Mutating a nanobody against a gamma-glutamylcyclotransferase

The nanobody in this study covered a mostly helical patch on a gamma-glutamylcyclotransferase from Sedimenticola. Two stretches of helix and an adjoining loop made up the surface, which mixed aromatic and aliphatic side chains with polar and charged ones. Binding was never measured, and every structure and effect described here came from a model that predicts structures.

Target sequence: MSYLFVYGTLLRAIGHPKQSYITQYCHFHSPGKLRGKLYDIGRYPGVVPSTHTNDWVHGELYQIRQEKPLIQLLDEYEGCSHHFADPHEYRRVLLPIERSDGTIQSAWVYIYTHDTTHLKPILTGDYLTYYHAINN

Starting nanobody: DVQLQESGGGLVQAGGSLRLSCAASGSISSLHFMGWWRQAPGKEREFVARIFLDGSIRLADSVKGRFTISIDSAENTLALQMNRLKPEDTAVYYCFAFRLDYYWGQGTQVTVSS

A model of the two together, with the target as the first chain:
């Protein structure tokens, strides 16, 4: 059984119309966190994996019910399908996600692949709180 | 099971315009996205354009500014408006759609004479 980790505009509380891509093919499982750094790319965030002790990105774990159609749909949505020239802005990788009980669940994550040197960091790793702060 | 039927191909002089249509069996509102690929003689298939039913449009760099993709839900059709056509646009154009898997049409020939 495979999992998806969501950390950006498709978080449930944001209410993005495309959240339906997730709910159509997945069940919400639990909150989770990824060892990484979060950045504001513009209209959406991106994560870069990290090994630093305090680098956490908060998000949602989903249990995938129909993996093939979900992955094909999300790869197209995130711009990393074969319809897009390399290098892609995002790449889909399996990464360890920490659950609230400390256990680890591997999940698919769309990570940002471009240079982050000039991007605004979201230091809390919490896109939902950041999103509400900038949209007040 | 979705069946796709292209129409609107033909012969046109360079600089001219054509509008391709793709009729779908069943409601296109049940699909996630539709689009167009093309294949020129002796070449690999090439992505042209894709539209999400409730999302965004993606155009290949070679057609940006010249081609427009749209969906007509009332007519249950996908369209490709091709302007400022060049001889290198000559190809068989294939409609595609995605729901749980990809579905393909039979193709329509577009020939652009210089």
């Amino acid at each position: 059984m495979s999992y998806l980790f969501v950390y950006g505009t498709l978080l449930r509380a944001i209410g993005h119309p495309k959240q339906s891509y997730i709910t159509q093919y997945c069940h919400f499982h639990s909150p989770g966190k990824l060892r990484g750094k979060l950045y504001d790319i513009g209209r959406y965030p991106g994560v870069v994996p990290s090994t630093h002790t305090n680098d956490w990105v908060h998000g949602e774990l989903y249990q995938i019910r129909q993996e093939k159609p979900l992955i094909q749909l999300l790869d197209e949505y995130e711009g990393c399908s074969h319809h897009f020239a390399d290098p892609h802005e995002y790449r889909r990788v399996l990464l360890p996600i920490e659950r609230s009980d400390g256990t680890i669940q591997s999940a698919w994550v769309y990570i940002y692949t471009h240079d982050t040197t000039h991007l605004k960091p979201i230091l809390t790793g919490d896109y939902l709180t950041y999103y509400h702060a900038i949209n007040n | 099971d979705v069946q796709l039927q292209e129409s609107g191909g033909g012969l046109v002089q360079a600089g001219g315009s054509l509008r391709l249509s793709c009729a779908a069996s069943g409601s296109i509102s049940s699909l996630h996205f539709m689009g167009w690929w093309r294949q020129a003689p002796g070449k690999e298939r090439e992505f042209v354009a894709r539209i999400f039913l409730d999302g965004s449009i993606r155009l290949a760099d070679s057609v940006k500014g010249r081609f427009t993709i749209s969906i007509d839900s009332a007519e249950n059709t996908l369209a490709l408006q091709m302007n400022r056509l060049k001889p290198e646009d000559t190809a068989v154009y294939y409609c595609f759609a995605f729901r749980l898997d990809y579905y393909w049409g039979q193709g329509t020939q577009v020939t652009v004479s210089s």

Residues are numbered sequentially along each chain, without an antibody numbering scheme. Each variant was made from, and compared with, the parent sequence, meaning the best design up to that point.

The first variant combined H32Y, R50Q and L100F. In the parent sequence, H32 of CDR1 hydrogen-bonded to target Y25 and touched L73, R50 of CDR2 formed a salt bridge with target E76, and L100 of CDR3 lay against target Y25 and P69. The variant was predicted to bind more weakly, and the model could not place it with confidence. Losing the salt bridge or crowding Y25 with two larger rings could have been responsible.

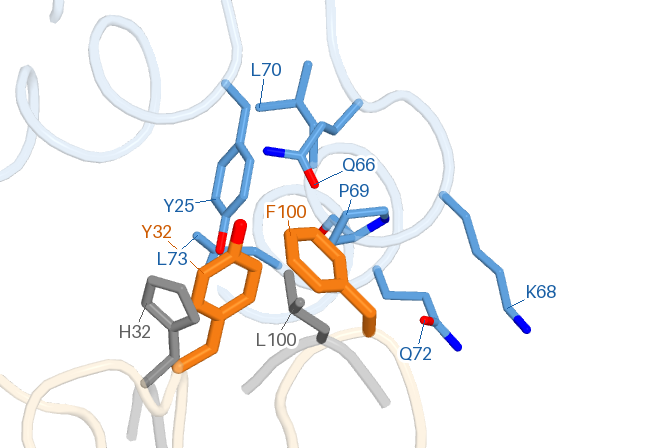
L100F and H32Y overlaid on the parent pose near target Y25, P69 and L73, with old side chains in gray, new ones in orange and target residues in blue. These views use one predicted model apiece and draw its polar contacts as dashes; a bond that most other predictions lack is treated as absent in the text.

Next came F33H, F96S and Y102V. The nanobody's F33, in CDR1, rested on target L73 and E76, while F96 and Y102 of CDR3 both touched target H83. Predicted binding was weaker, with no reliable pose. Three large aromatic side chains had become smaller or more polar together, so the cost could not be assigned to any one.

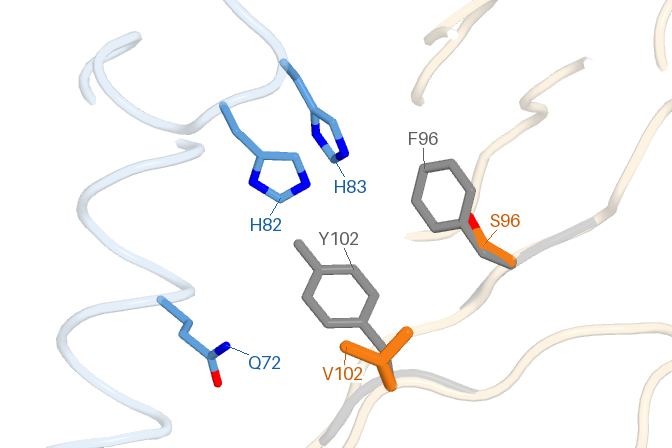
Y102V and F96S overlaid on the parent pose, with target Q72, H82 and H83.

R50Y, tried alone, replaced the arginine that lay along target E76 and paired with its charge. This variant was predicted to bind more weakly, and its position on the target was uncertain. Tyrosine can donate a hydrogen bond but has no positive charge, so the result suggested that the salt bridge mattered.

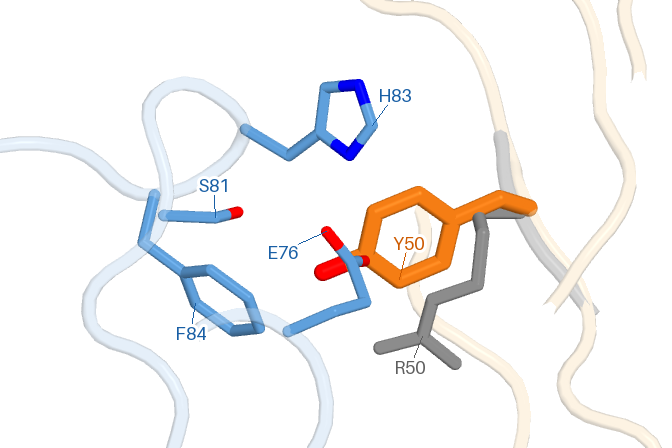
R50Y overlaid on the parent pose beside target E76, H83 and F84.

L100D put a short, acidic side chain in place of the leucine that touched target Y25 and P69. The variant was predicted to bind far more tightly and became the parent sequence. D100 only grazed target Y25, P69 and Q72, while the nanobody's Y102 gained a contact with Q72. These contacts did not explain so large a gain, although an aspartate may have suited a partly exposed site or helped CDR3 settle.

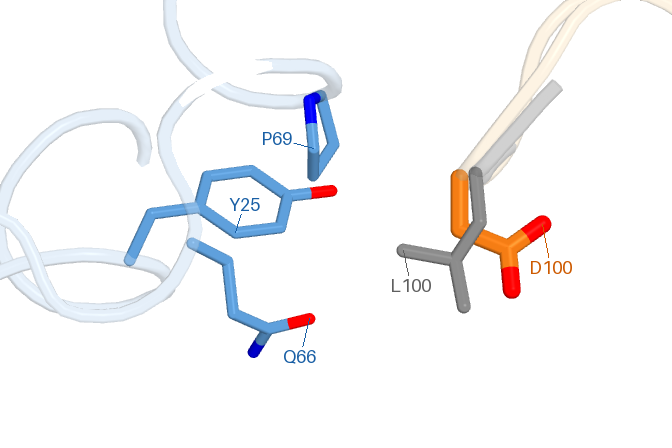
L100D with target Y25, Q66 and P69.

H32N shortened a CDR1 residue that, in the new parent, touched target Y21 and L73 and hydrogen-bonded to Q24. Weaker binding was predicted. N32 kept only the L73 contact, and a new hydrogen bond from the nanobody's D100 to target Y25 apparently did not compensate. In this setting, the smaller side chain seemed to fall short of Y21 and Q24.

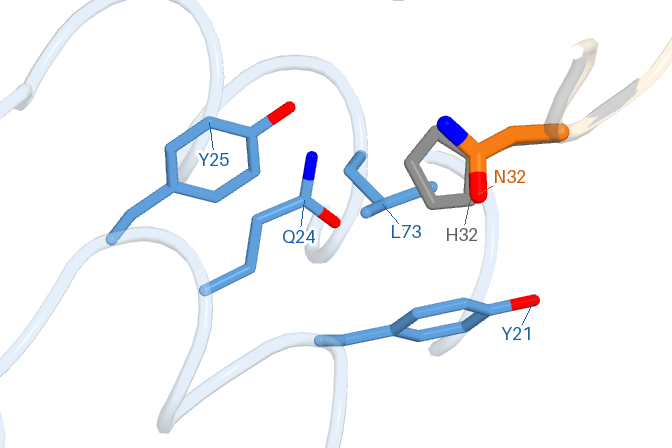
H32N among target Y21, Q24, Y25 and L73.

F33M exchanged the ring lying on target L73 and E76 for a flexible, nonpolar chain. The model predicted much weaker binding and gave no dependable pose. Because methionine is also hydrophobic, the site probably needed the broad, rigid shape of phenylalanine as well as its nonpolar character.

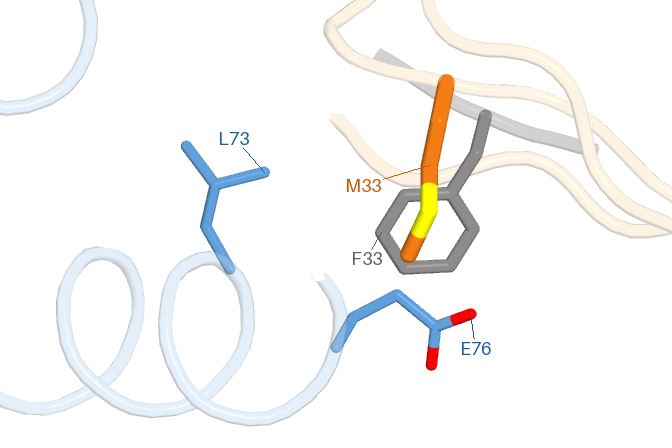
F33M next to target L73 and E76.

Another variant carried F33Y, F96Y and F98S. Besides F33 on target L73 and E76 and F96 on target H83, this changed F98, a CDR3 residue spanning target P69, Q72 and L73. It was predicted to bind far more weakly, and no convincing complex emerged. Serine would leave much of that helical surface uncovered, though either added tyrosine hydroxyl might also have fitted poorly.

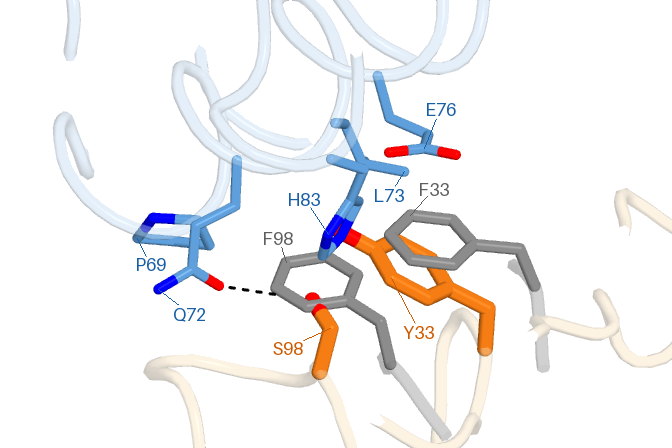
F33Y and F98S with target P69, Q72, L73, E76 and H83.

H32Q, R58V and F98I touched all three CDRs. H32 had contacted target Y21, Q24 and L73, R58 of CDR2 had leaned on target F84, and F98 had covered target P69, Q72 and L73. Predicted binding fell sharply, and the pose was unresolved. Valine and isoleucine branch close to the backbone and may have lacked the necessary reach, but none of the three mutations was tested separately.

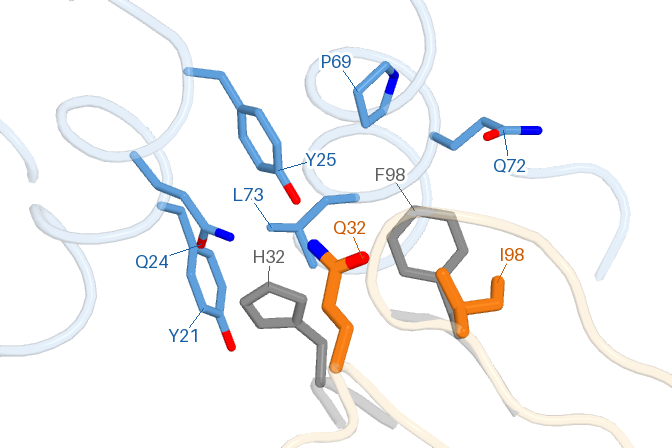
H32Q and F98I overlaid on the parent pose near target Y21, Q24, P69 and L73.

F52Y, R58Q and F96L were then made together. F52 of CDR2 sat against target Y21, E76 and Y77, while R58 and F96 met the target loop at F84 and H83, respectively. The result was much weaker predicted binding, without a trustworthy pose. Each exchange looked modest, but an added hydroxyl, a lost charge and a lost ring may have added up.

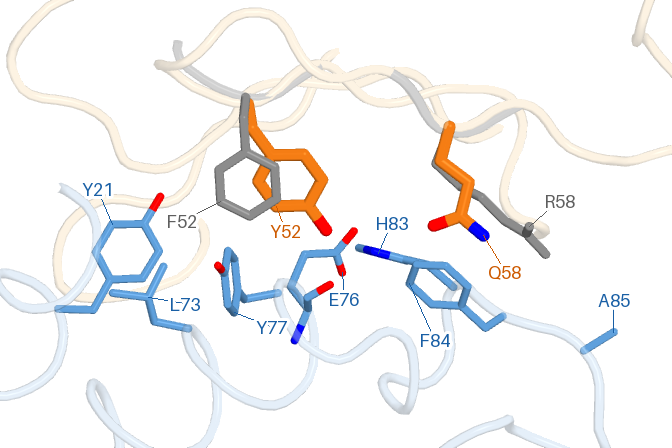
F52Y and R58Q overlaid on the parent pose, with target Y21, E76, Y77 and F84.

F33K placed a positive charge where the nanobody's phenylalanine met target L73 and E76. This variant was predicted to bind far more weakly and could not be positioned reliably. A nearby glutamate might seem to invite lysine, but E76 already had a partner in the nanobody's R50. As with methionine, a flexible chain was probably a poor substitute for the ring.

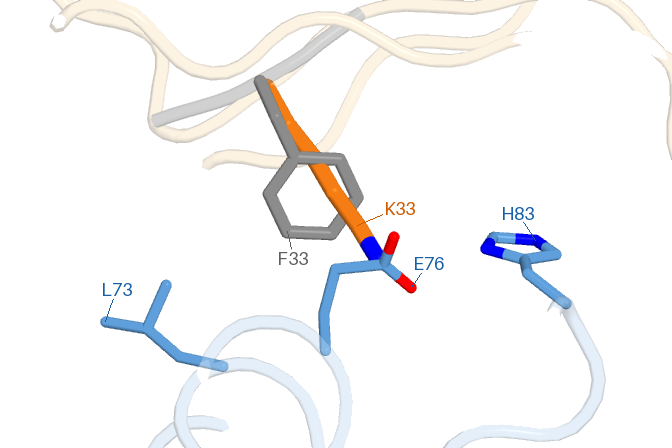
F33K overlaid on the parent pose near target L73, E76 and H83.

H32N returned in combination with F52M and L53D. In the parent, H32 contacted target Y21, Q24 and L73, F52 touched target Y21, E76 and Y77, and L53 of CDR2 had no lasting contact with the target. The combination was predicted to bind more tightly, and all three mutations entered the parent sequence.

D53 formed a salt bridge with target K18 and both touched and hydrogen-bonded to Y21. M52 kept the contacts of the phenylalanine, and N32 now reached target Q24 with a hydrogen bond while still touching L73. Elsewhere, the nanobody's D100 settled against target Y25, hydrogen-bonding through both side chain and backbone, whereas its D54 lost a salt bridge to K18 and its R99 lost a backbone hydrogen bond to Y25. The new contacts made D53 a plausible contributor, though it was not tested alone. H32N had been unfavorable by itself, so its companions either outweighed its cost or changed how it fitted.

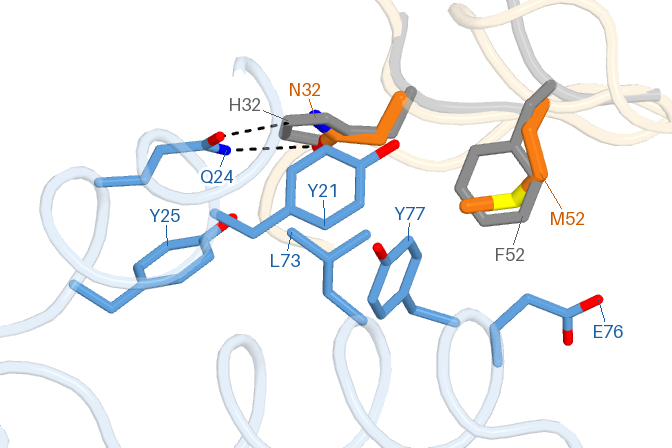
F52M and H32N with target Y21, Q24, L73, E76 and Y77.

F33D, F96P and F98P replaced three nanobody phenylalanines, which had covered target L73 and E76, H83, and the P69, Q72 and L73 patch, respectively. Far weaker binding was predicted, and the model found no consistent placement. Aspartate could have repelled E76, while the prolines removed aromatic surface and might have distorted the base of CDR3.

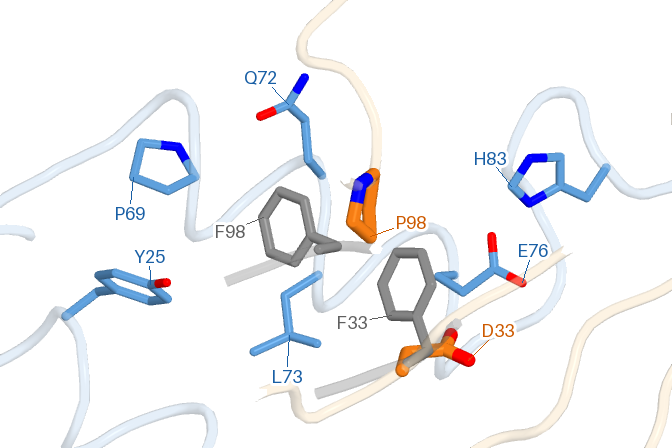
F33D and F98P overlaid on the parent pose near target P69, Q72, L73 and E76.

The next set was S56L, F96D and D101E. Of the original residues, only F96 had a steady target contact, with H83; S56 in CDR2 and D101 in CDR3 had none. This variant was predicted to bind more tightly and was carried forward as the parent sequence. L56 brushed target Y77, while D96 and E101 made no persistent contact. The nanobody's R58 gained a hydrogen bond to the backbone of target Y77, and framework F47 gained a contact with F84. Framework W37 lost its contact with target H82 and its hydrogen bond to H83. A small shift along the target loop may have helped, but no single mutation could be credited. The ring at position 96 was evidently dispensable in this combination.

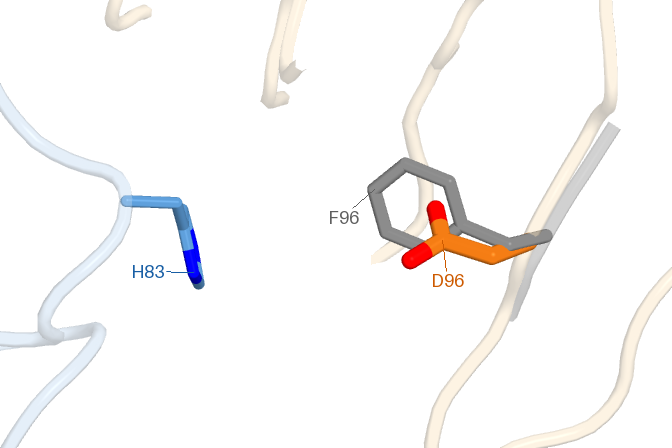
F96D near target H83.

D100Q lengthened and neutralized the aspartate that rested on target Y25 and hydrogen-bonded to it through side chain and backbone. Predicted binding weakened greatly, leaving no credible pose. Glutamine can also form hydrogen bonds, so the site seemed to depend on the short reach of aspartate, its charge, or both. That reading also fitted the earlier advantage of aspartate over leucine.

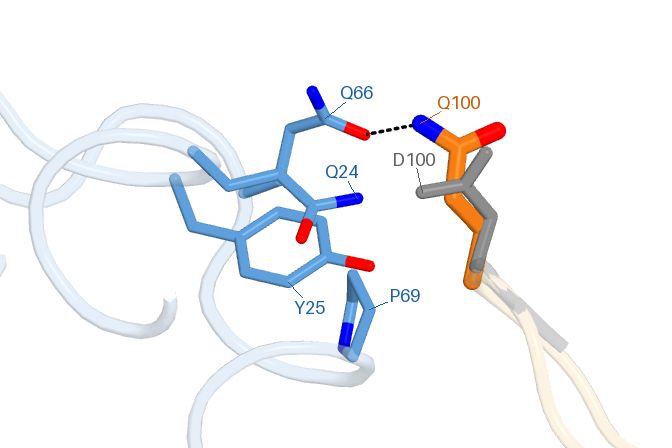
D100Q with target Q24, Y25, Q66 and P69.

R50K, D54S and Y102D followed. R50 had been paired with target E76, D54 had lightly touched target K18 and Y77, and Y102 had rested on target Q72. The variant was predicted to bind much more weakly, and in a different pose. K50 now formed a salt bridge with the target's D101 and hydrogen bonds to that residue's backbone and to T103. D102 bonded to the target's Y3, H29, Q63 and R99, while S54 had no steady partner. These contacts belonged to another surface, and more likely reflected loss of the original fit than any useful gain.

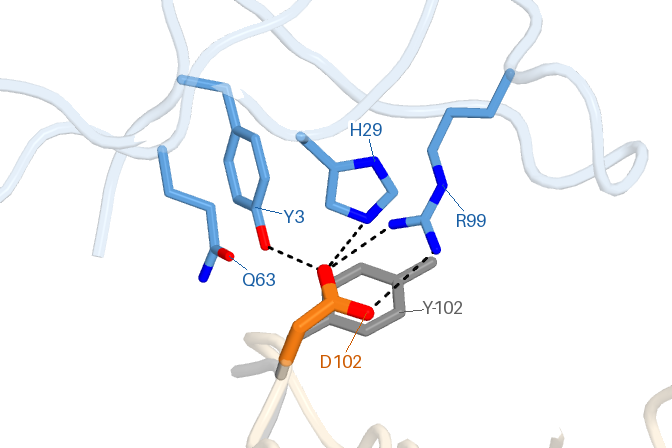
Y102D with target Y3, H29, Q63 and R99, with the parent nanobody overlaid on the new pose.

N32M replaced the small CDR1 amide that hydrogen-bonded to target Q24 and touched L73. The prediction was for far weaker binding, with the placement in doubt. Methionine is longer and cannot donate a hydrogen bond, which suggested that this position favored a compact polar group such as asparagine or histidine.

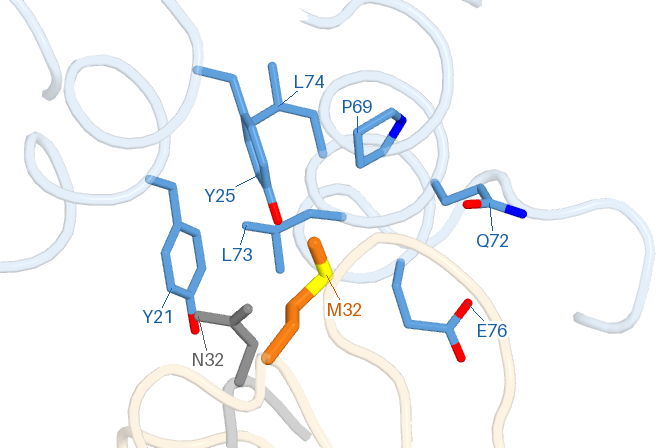
N32M overlaid on the parent pose near target Y21, Y25 and L73.

D53T, F98L and Y102D altered the nanobody's link to target K18 and Y21, its ring over target P69, Q72 and L73, and its tyrosine on Q72. Together they were predicted to bind far more weakly, and no pose was well supported. The loss of a salt bridge and two aromatic rings offered several explanations that this variant could not separate.

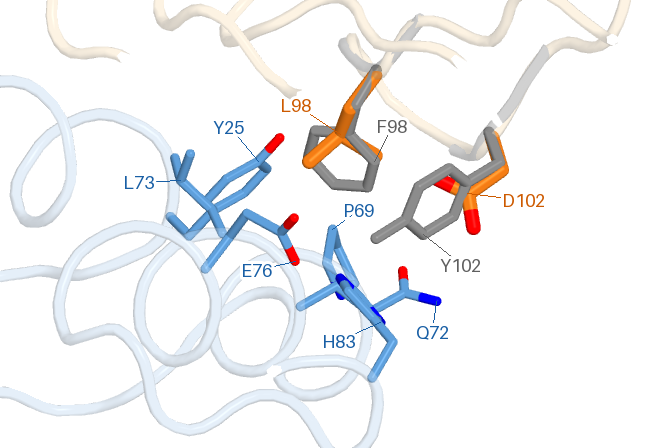
F98L and Y102D overlaid on the parent pose, with target P69, Q72 and L73.

R58H shortened the CDR2 arginine that hydrogen-bonded to the backbone of target Y77 and lay against G79 and F84. Binding was predicted to be much weaker. H58 retained only the F84 contact, so the length and hydrogen-bonding tip of arginine were probably needed to bridge the end of the helix and the loop.

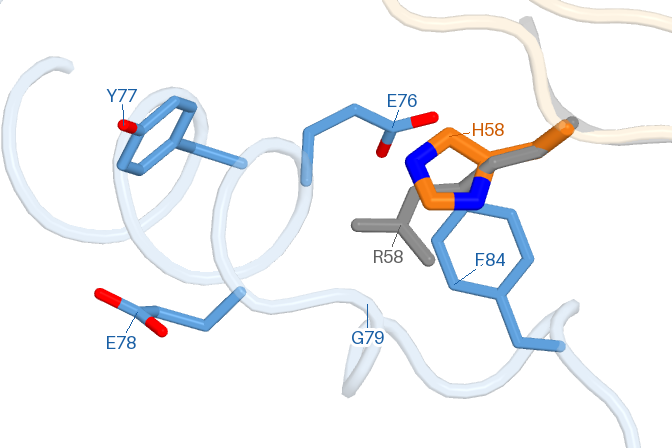
R58H with target Y77, G79 and F84.

The best design overall carried H32N, F52M, L53D, S56L, F96D, L100D and D101E. It had a confidently modelled interface and was predicted to bind far more tightly than the starting nanobody.

Final nanobody: DVQLQESGGGLVQAGGSLRLSCAASGSISSLNFMGWWRQAPGKEREFVARIMDDGLIRLADSVKGRFTISIDSAENTLALQMNRLKPEDTAVYYCDAFRDEYYWGQGTQVTVSS

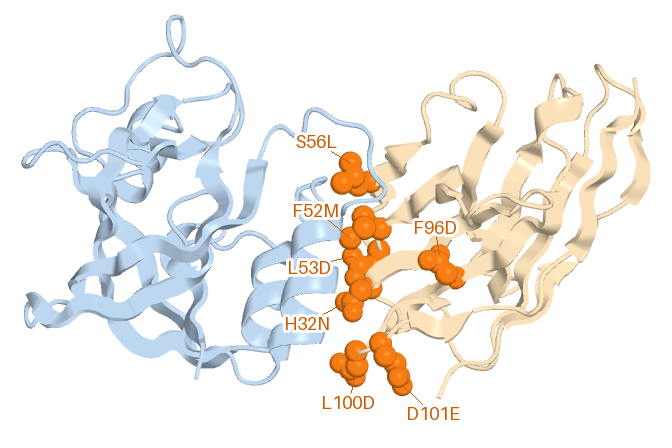
The final complex, with the target in pale blue, the nanobody in pale orange and side chains that differ from the start as orange spheres.

The predictions favored a binder with an aromatic center and well-matched polar residues around it. Single mutations gave the clearest support for phenylalanine at nanobody position 33 over target L73 and E76, arginine at 50 paired with E76, arginine at 58 reaching the Y77 backbone and F84, and aspartate at 100 beside Y25. Position 32 favored a compact polar side chain near target Q24, with asparagine succeeding only in combination. Evidence from combined mutations, and therefore less certain, supported aspartate at 53 facing target K18 and Y21, a nonpolar residue at 52 against Y21 and Y77, and rings at 98 and 102 over the helix around Q72. Framework W37 and F47 covered the target loop at H83 and F84. The changes that the predictions argued against were replacing the ring at 33 with a flexible chain, giving up either arginine, and putting a longer neutral side chain at 32 or 100.